Redesigning a nanobody against actin-depolymerizing factor 5

A helical tryptophan, with its broad indole ring, marks the centre of this site on actin-depolymerizing factor 5 from flowering plants (Mesangiospermae). Several lysines lie beside it, and an aspartate sits on a nearby loop. The binder is a nanobody. All structures here are predictions, and each effect on binding is judged from the computed interface rather than measured.

Target sequence: MAMAYKMATEGMNVKEECQRWFMEMKWKKVHRFVVYKIDERSRAVLVDKVGGPGEGYEELVAALPTDDCRYAVFDFDFVTVDNCQKSKIFFIAWSPTASRIRAKILYATSKQGLRRVLDGVHYEVQATDSSEMGYDVIRGRAQ

Starting nanobody: QVQLQESGGGLVQAGGSLRLSCAASGNILDLNSMGWYRQAPGKEREFVAAIDQIRVTLYADSVKGRFTISRDNAKNTVYLQMNSLKPEDTAVYYCASDHMRYWGQGTQVTVSS

Predicted starting complex, target first:
Amino acid sequence: MAMAYKMATEGMNVKEECQRWFMEMKWKKVHRFVVYKIDERSRAVLVDKVGGPGEGYEELVAALPTDDCRYAVFDFDFVTVDNCQKSKIFFIAWSPTASRIRAKILYATSKQGLRRVLDGVHYEVQATDSSEMGYDVIRGRAQ
Amino acid sequence: QVQLQESGGGLVQAGGSLRLSCAASGNILDLNSMGWYRQAPGKEREFVAAIDQIRVTLYADSVKGRFTISRDNAKNTVYLQMNSLKPEDTAVYYCASDHMRYWGQGTQVTVSS
Repeated sequence: MAMAYKMATEGMNVKEECQRWFMEMKWKKVHRFVVYKIDERSRAVLVDKVGGPGEGYEELVAALPTDDCRYAVFDFDFVTVDNCQKSKIFFIAWSPTASRIRAKILYATSKQGLRRVLDGVHYEVQATDSSEMGYDVIRGRAQ
Repeated sequence: QVQLQESGGGLVQAGGSLRLSCAASGNILDLNSMGWYRQAPGKEREFVAAIDQIRVTLYADSVKGRFTISRDNAKNTVYLQMNSLKPEDTAVYYCASDHMRYWGQGTQVTVSS
């Protein structure tokens, strides 16, 4: 009981690669998204996929499983009507209805640990399907 | 509005060292990470180094092991220590905020052989 309780209240380890690829996305501007997952055995948040050159919103959506949770960051990069370059970083908590209850709880309770090391997220989106992270939702928040 | 001001550029012989500074002022709550780009004549601007609020660092391969980025949060200043300088490092060095929203005016670094 005491050992099990201690393990349940310990935070997830966030692998160094999670911050590194986030910084790569923000500064090198080659990769527009990073997908994260939790490895329950190692109790770690790690990188599941980094968007390749030229990959964008559609490839991010395709990388999110319909029956499991993920986190993701997406760099929505646009030019305003007055020609100012803008970039908004979206954090996506992906929790589809078909996910196991244990996964939904684990991802909900581990989110803050990842968010603490991802410096510069502008908006957070909770999504259970792709319509909740659709282009109109993202664009409306980016303004 | 954030203003970024570089200093510390100059002329140095190959093998020498320089330390660049970038001081941030204004509405600094908009800043999360800061970094450096450089642009040599006739070349595209290239990434050099960046550091975030929790001191995670990122370097271009061409400068790893020779350049060190650091920050002083009390002074809202980021530093680029450049050691073992090569003529190829000759460029205008620009301080930038993340997402390339704010830029400094640039400081010239010239490395003579």

Numbering is sequential along each chain and follows no antibody scheme. At the start, binder S33, Y37, F47, A50 and D98 surround the tryptophan, target W27. CDR2 lies along the same helix and reaches target D119, while CDR3 extends toward a neighbouring strand. All mutations are in the binder.

Candidate 1. N32S shortens a CDR1 asparagine that rests against target D119 and G120. The mutation is predicted to be tolerated, with no clear gain, and the starting design stays. Serine still meets D119 but no longer G120, which suggests that the lost contact matters little.

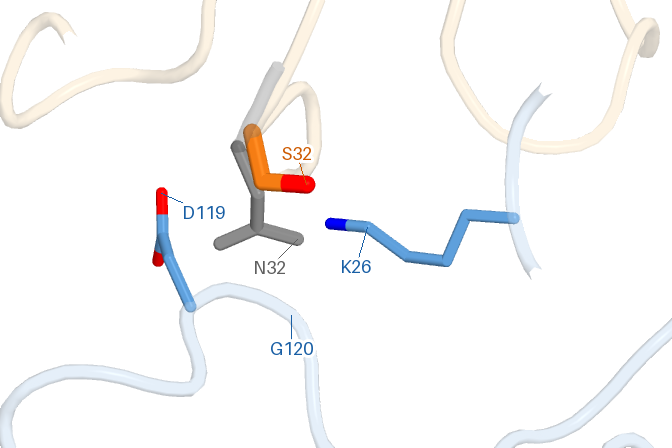
N32S beside target K26, D119 and G120, with the old side chain gray, the new one orange and target residues blue. Throughout, dashed lines are the polar contacts of just the one model drawn; a bond that most other predictions lack is treated as absent in the text.

Candidate 2. S97F puts an aromatic ring in place of a CDR3 serine that grazes target W27. The modelled interaction gets weaker, so serine stays. The ring finds no lasting partner, and neighbouring binder D98 loses its salt bridge to target K26. Contacts with target G120 and H122 also go, so the added bulk probably shifts the loops.

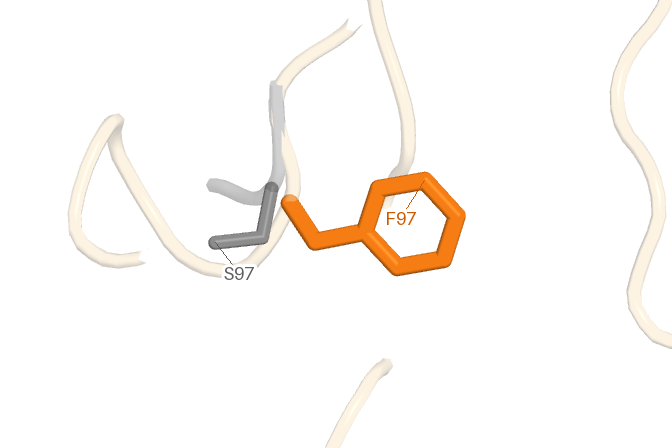
S97F, with the old binder laid onto the new pose and no target residue close enough to draw.

Candidate 3. L29S changes a CDR1 residue with no stable target contact, and Q53R changes a CDR2 residue whose backbone hydrogen-bonds to target D119. The pair is predicted to be advantageous and gives the best design so far. R53 keeps the backbone bond and adds packing and a salt bridge with D119, while binder S33 gains contacts with target M23 and K26. S29 remains unengaged, so the charge pairing is the likelier cause, though neither mutation is tested alone.

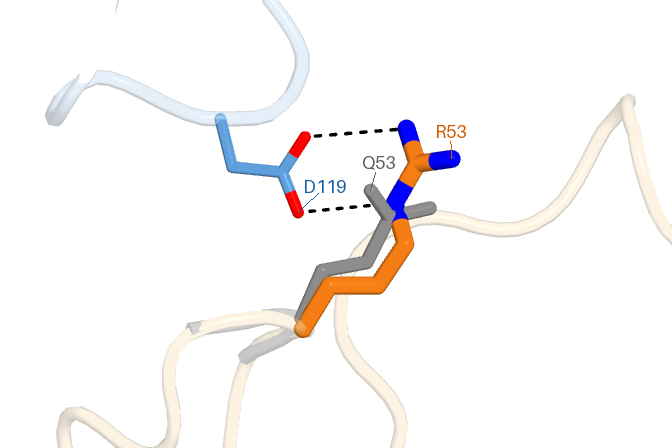
Q53R next to target D119.

Candidate 4. A96N and D98V alter CDR3, where A96 only brushes target W27, and D98 lies against that ring and forms a salt bridge with target K26. Together they are predicted to be damaging and are dropped. N96 adds no firm contact, and V98 still touches W27 but cannot pair with lysine. Losing that charge pair, along with the hydrogen bond from binder S33 to W27, may account for the decline.

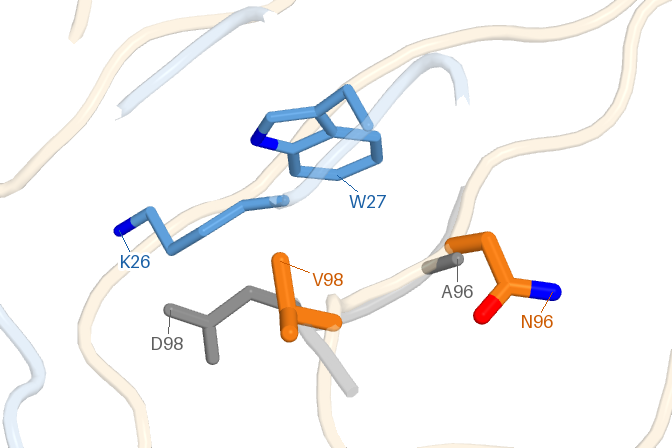
D98V and A96N near target K26 and W27.

Candidate 5. S33R replaces the small CDR1 residue that touches target M23 and hydrogen-bonds to target K26 and W27. The modelled interaction gets much weaker, and the mutation is discarded. The nanobody can no longer be placed reliably, so its contacts are unknown. A long, positive side chain would plausibly crowd the tryptophan and repel the lysine.

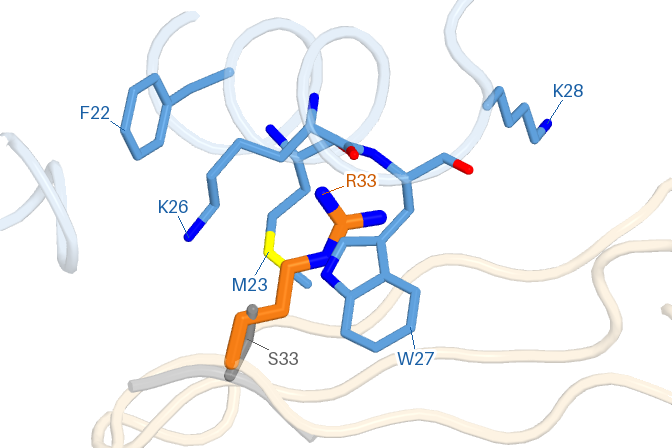
S33R laid onto the earlier design's pose, with target F22, M23, K26, W27 and K28.

Candidate 6. S97D adds a negative charge where the CDR3 serine lightly touches target W27. This is predicted to be damaging, and serine is retained. Aspartate engages W27 no more closely, while the binder loses packing against target M23, I89 and V117. As with phenylalanine here, the harm seems indirect, perhaps through a change in loop shape.

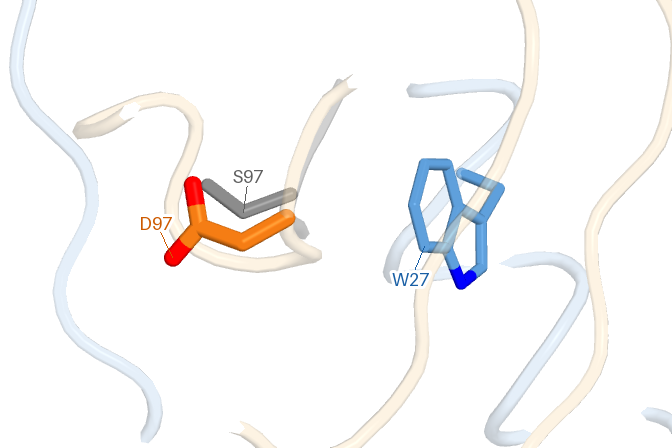
S97D beside target W27.

Candidate 7. G35Q adds a side chain in CDR1 at the edge of target W27, and L58Q replaces a CDR2 leucine lying across target M23, E24 and K28. The pair is predicted to be severely damaging and is set aside. No dependable model of the complex emerges. Crowding near the tryptophan and loss of nonpolar packing are both possible causes.

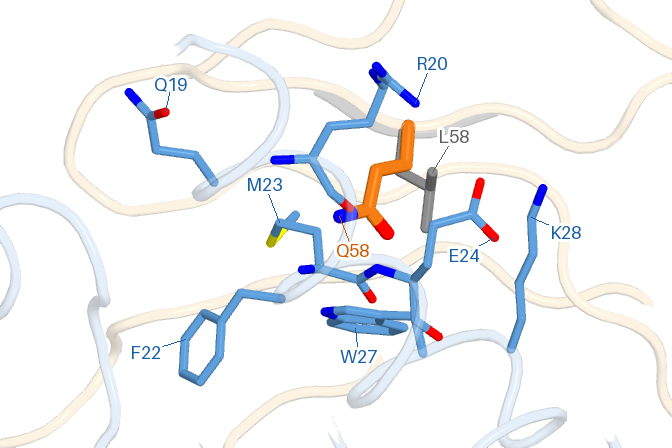
L58Q laid onto the earlier design's pose, with target residues including M23, E24, W27 and K28.

Candidate 8. H99N swaps a CDR3 histidine, which leans on target I89 and H122, for a smaller amide. The modelled interaction is essentially unchanged, and the best design so far keeps histidine. N99 only skims target S87, and binder S33 loses its contacts with target M23 and K26. The histidine's packing thus appears dispensable in this setting.

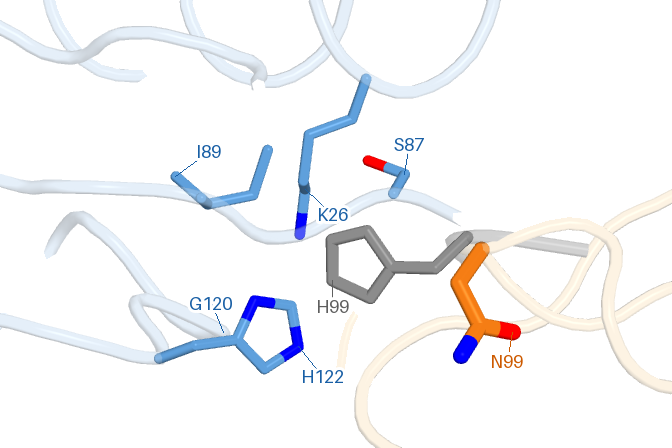
H99N among target K26, S87, I89, G120 and H122.

Candidate 9. R53Y and Y59F change CDR2, where R53 forms the salt bridge with target D119 and the backbone of Y59 hydrogen-bonds to target K28. The result is a weaker modelled interaction, and neither mutation is kept. Both new residues make only marginal contact with those partners. Tyrosine cannot supply arginine's charge, which fits a preference for a cation facing D119, although Y59F may share the blame.

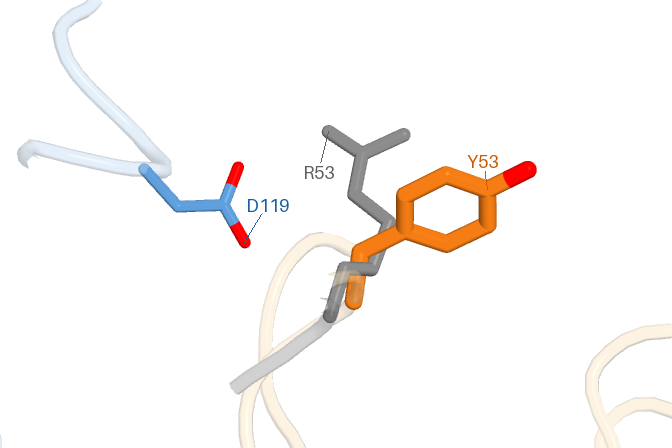
R53Y next to target D119.

Candidate 10. I51V trims a CDR2 residue that grazes target M23, and D52V removes an aspartate that touches M23 and sits near the like charge of target D119. The combination is predicted to be damaging and is not carried forward. V52 still meets M23, but binder R53 loses its salt bridge and binder S33 its hydrogen bond to target W27. Removing an apparent repulsion may cost more than it saves if nearby polar contacts are disturbed.

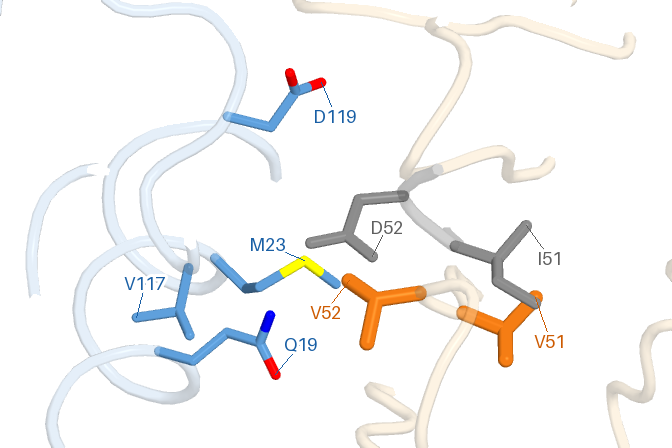
D52V and I51V with target Q19, M23, V117 and D119.

Candidate 11. V56F enlarges a CDR2 valine that contacts target Q19. The modelled interaction gets much stronger, making this the best design so far. Phenylalanine spreads over target E16, Q19 and R20, and binder H99 gains contact with target K26. Long polar side chains have nonpolar stems, which probably offer the ring a surface that valine is too short to cover.

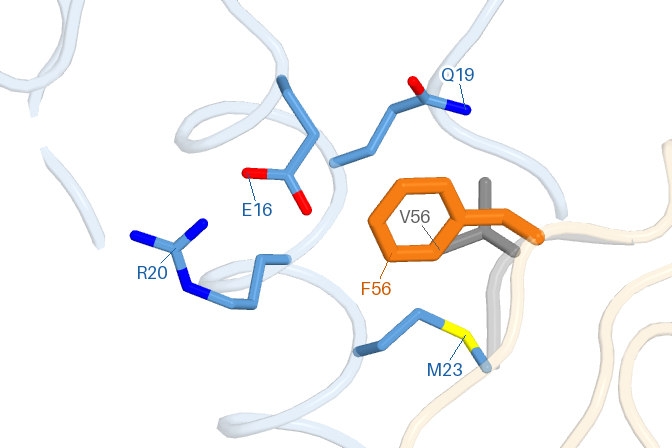
V56F against target E16, Q19, R20 and M23.

Candidate 12. F56L replaces the ring lying on target E16, Q19 and R20, while D98G removes the CDR3 side chain that touches target W27 and pairs with target K26. The pair is predicted to be highly damaging and is rejected. Leucine reaches the same helix residues, but glycine has no stable contact, and binder R53 loses its backbone bond to target D119. The missing salt bridge and a looser CDR3 are likely contributors, though leucine may also fit less well.

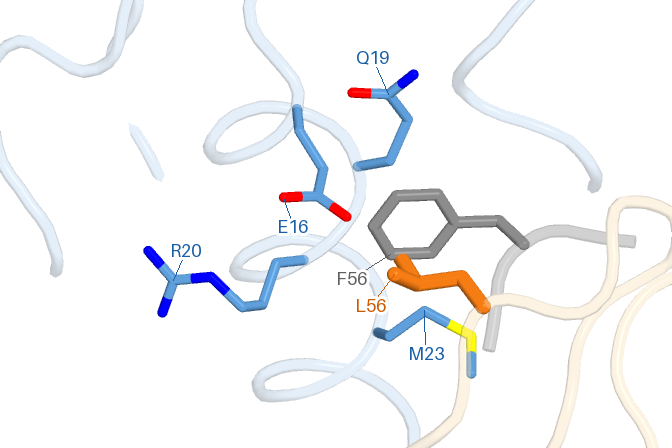
F56L against target E16, Q19, R20 and M23.

Candidate 13. S33M puts a long, nonpolar side chain where the CDR1 serine meets target M23 and hydrogen-bonds to target K26 and W27. A far weaker modelled interaction follows, so the mutation is dropped. Methionine touches the same residues without those hydrogen bonds, and binder Y37 changes how it bonds to W27. Together with S33R, this suggests that the position needs something short and polar.

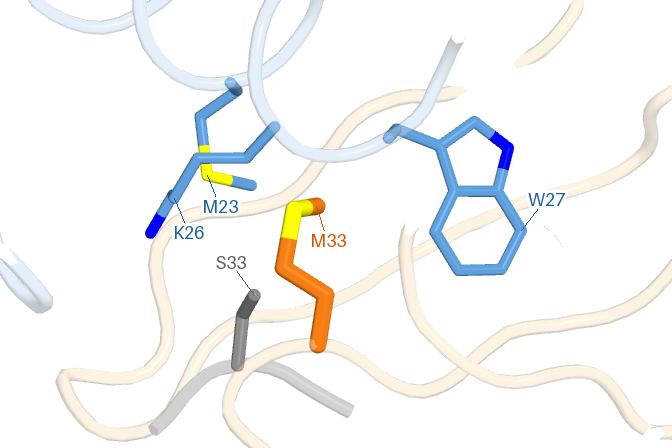
S33M with target M23, K26 and W27.

Candidate 14. S33D changes the same serine beside target M23, K26 and W27, and comes with H99N, M100L and R101N in CDR3. Beforehand, H99 touches target K26 and I89 and hydrogen-bonds to target S87, M100 rests on target K29, and R101 has no regular partner. The set is predicted to be advantageous and becomes the best design so far. D33 keeps the W27 hydrogen bond and takes over the K26 salt bridge from binder D98, which now bonds to target H122. N99 hydrogen-bonds to target K29 and D75, both new asparagines bond to the S87 backbone, and L100 lies against W27 and K29. The gain may come from this reorganized network, since H99N alone makes little difference in candidate 8, but no single mutation can be credited.

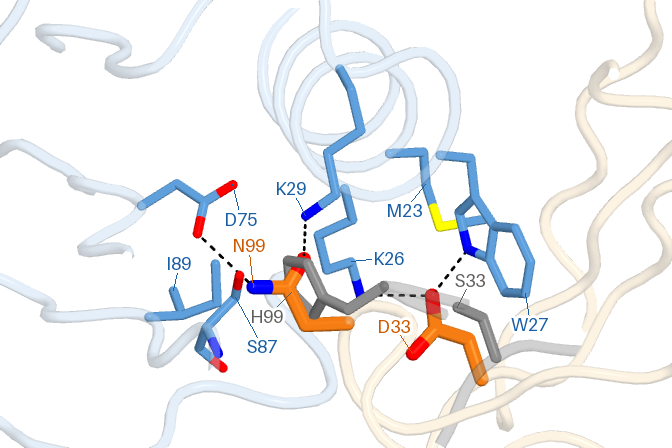
H99N and S33D with target M23, K26, W27, K29, D75, S87 and I89.

Candidate 15. N32D, F56K, N99H and L100F span all three CDRs. N32 touches target G120, F56 covers target E16, Q19, R20 and M23, N99 bonds to target K29, D75 and S87, and L100 meets target W27 and K29. The modelled interaction gets much weaker, and none is kept. H99 makes broad contacts and F100 retains leucine's partners, but D32 disengages and K56 reaches only Q19. Losing the aromatic cover on the helix is a plausible cause, though it is not isolated.

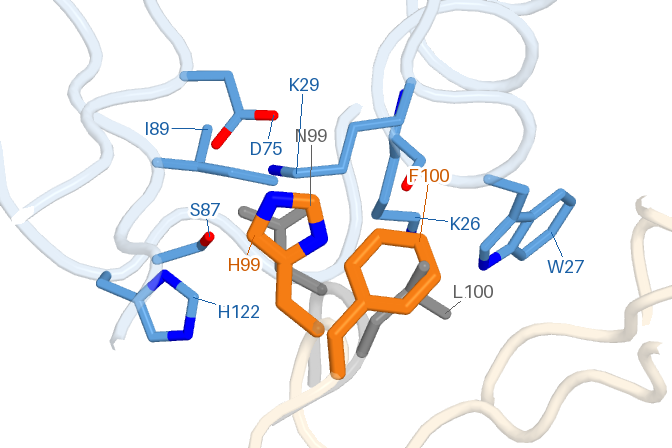
N99H and L100F with target residues including W27, K29, D75 and S87.

Candidate 16. N32E and F56W alter the residues on target G120 and on the helix from target E16 to M23. With them come A96V and L100A, at CDR3 positions that both touch target W27, with L100 also on target K29. The set is predicted to be damaging and is left behind. E32 brings a negative charge near target D119, W56 misses E16, and A100 loses W27, which V96 still touches. Repulsion and reduced packing could each contribute.

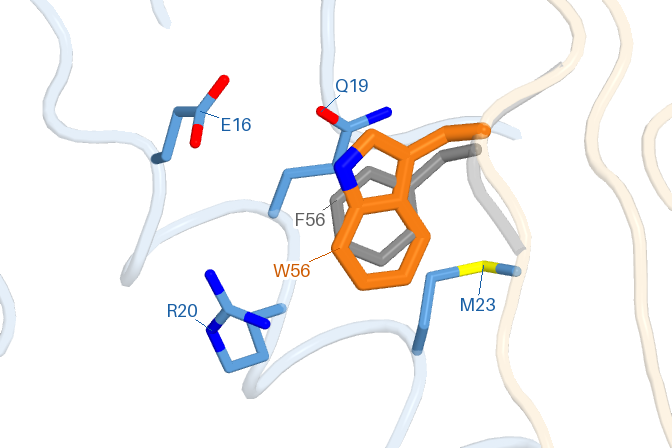
F56W against target E16, Q19, R20 and M23.

The best design overall is candidate 14, which carries L29S, S33D, Q53R, V56F, H99N, M100L and R101N. Its interface is predicted with confidence, and its modelled interaction is much stronger than that of the starting design.

Final nanobody: QVQLQESGGGLVQAGGSLRLSCAASGNISDLNDMGWYRQAPGKEREFVAAIDRIRFTLYADSVKGRFTISRDNAKNTVYLQMNSLKPEDTAVYYCASDNLNYWGQGTQVTVSS

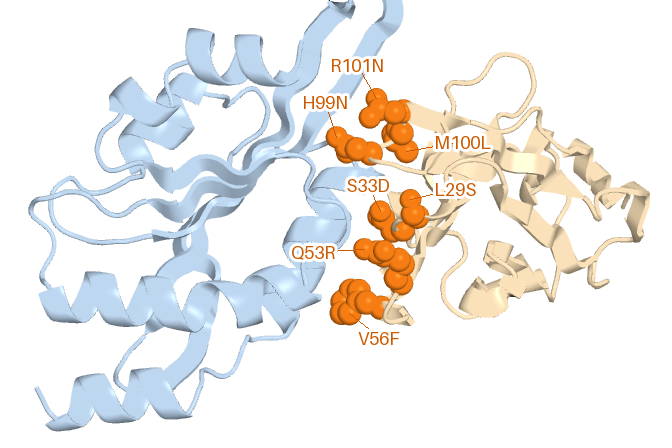
The final complex, with the target pale blue, the binder pale orange and side chains that differ from the start as orange spheres.

The predictions favor a binder that encloses target W27, here with Y37, F47, A50, A96 and L100. Binder position 33 suits a short hydrogen-bonding residue, and a carboxylate there or at 98 should face target K26. The clearest single gain is phenylalanine at 56, which covers the target helix alongside binder L58. Combined mutations also support arginine at 53 opposite target D119, and asparagines at 99 and 101 along the backbone of target S87. The models argue against long side chains at 33 and against phenylalanine or aspartate at 97. Less certainly, they discourage removing the aspartates at 52 and 98, adding negative charge at 32, or placing glutamines at 35 and 58.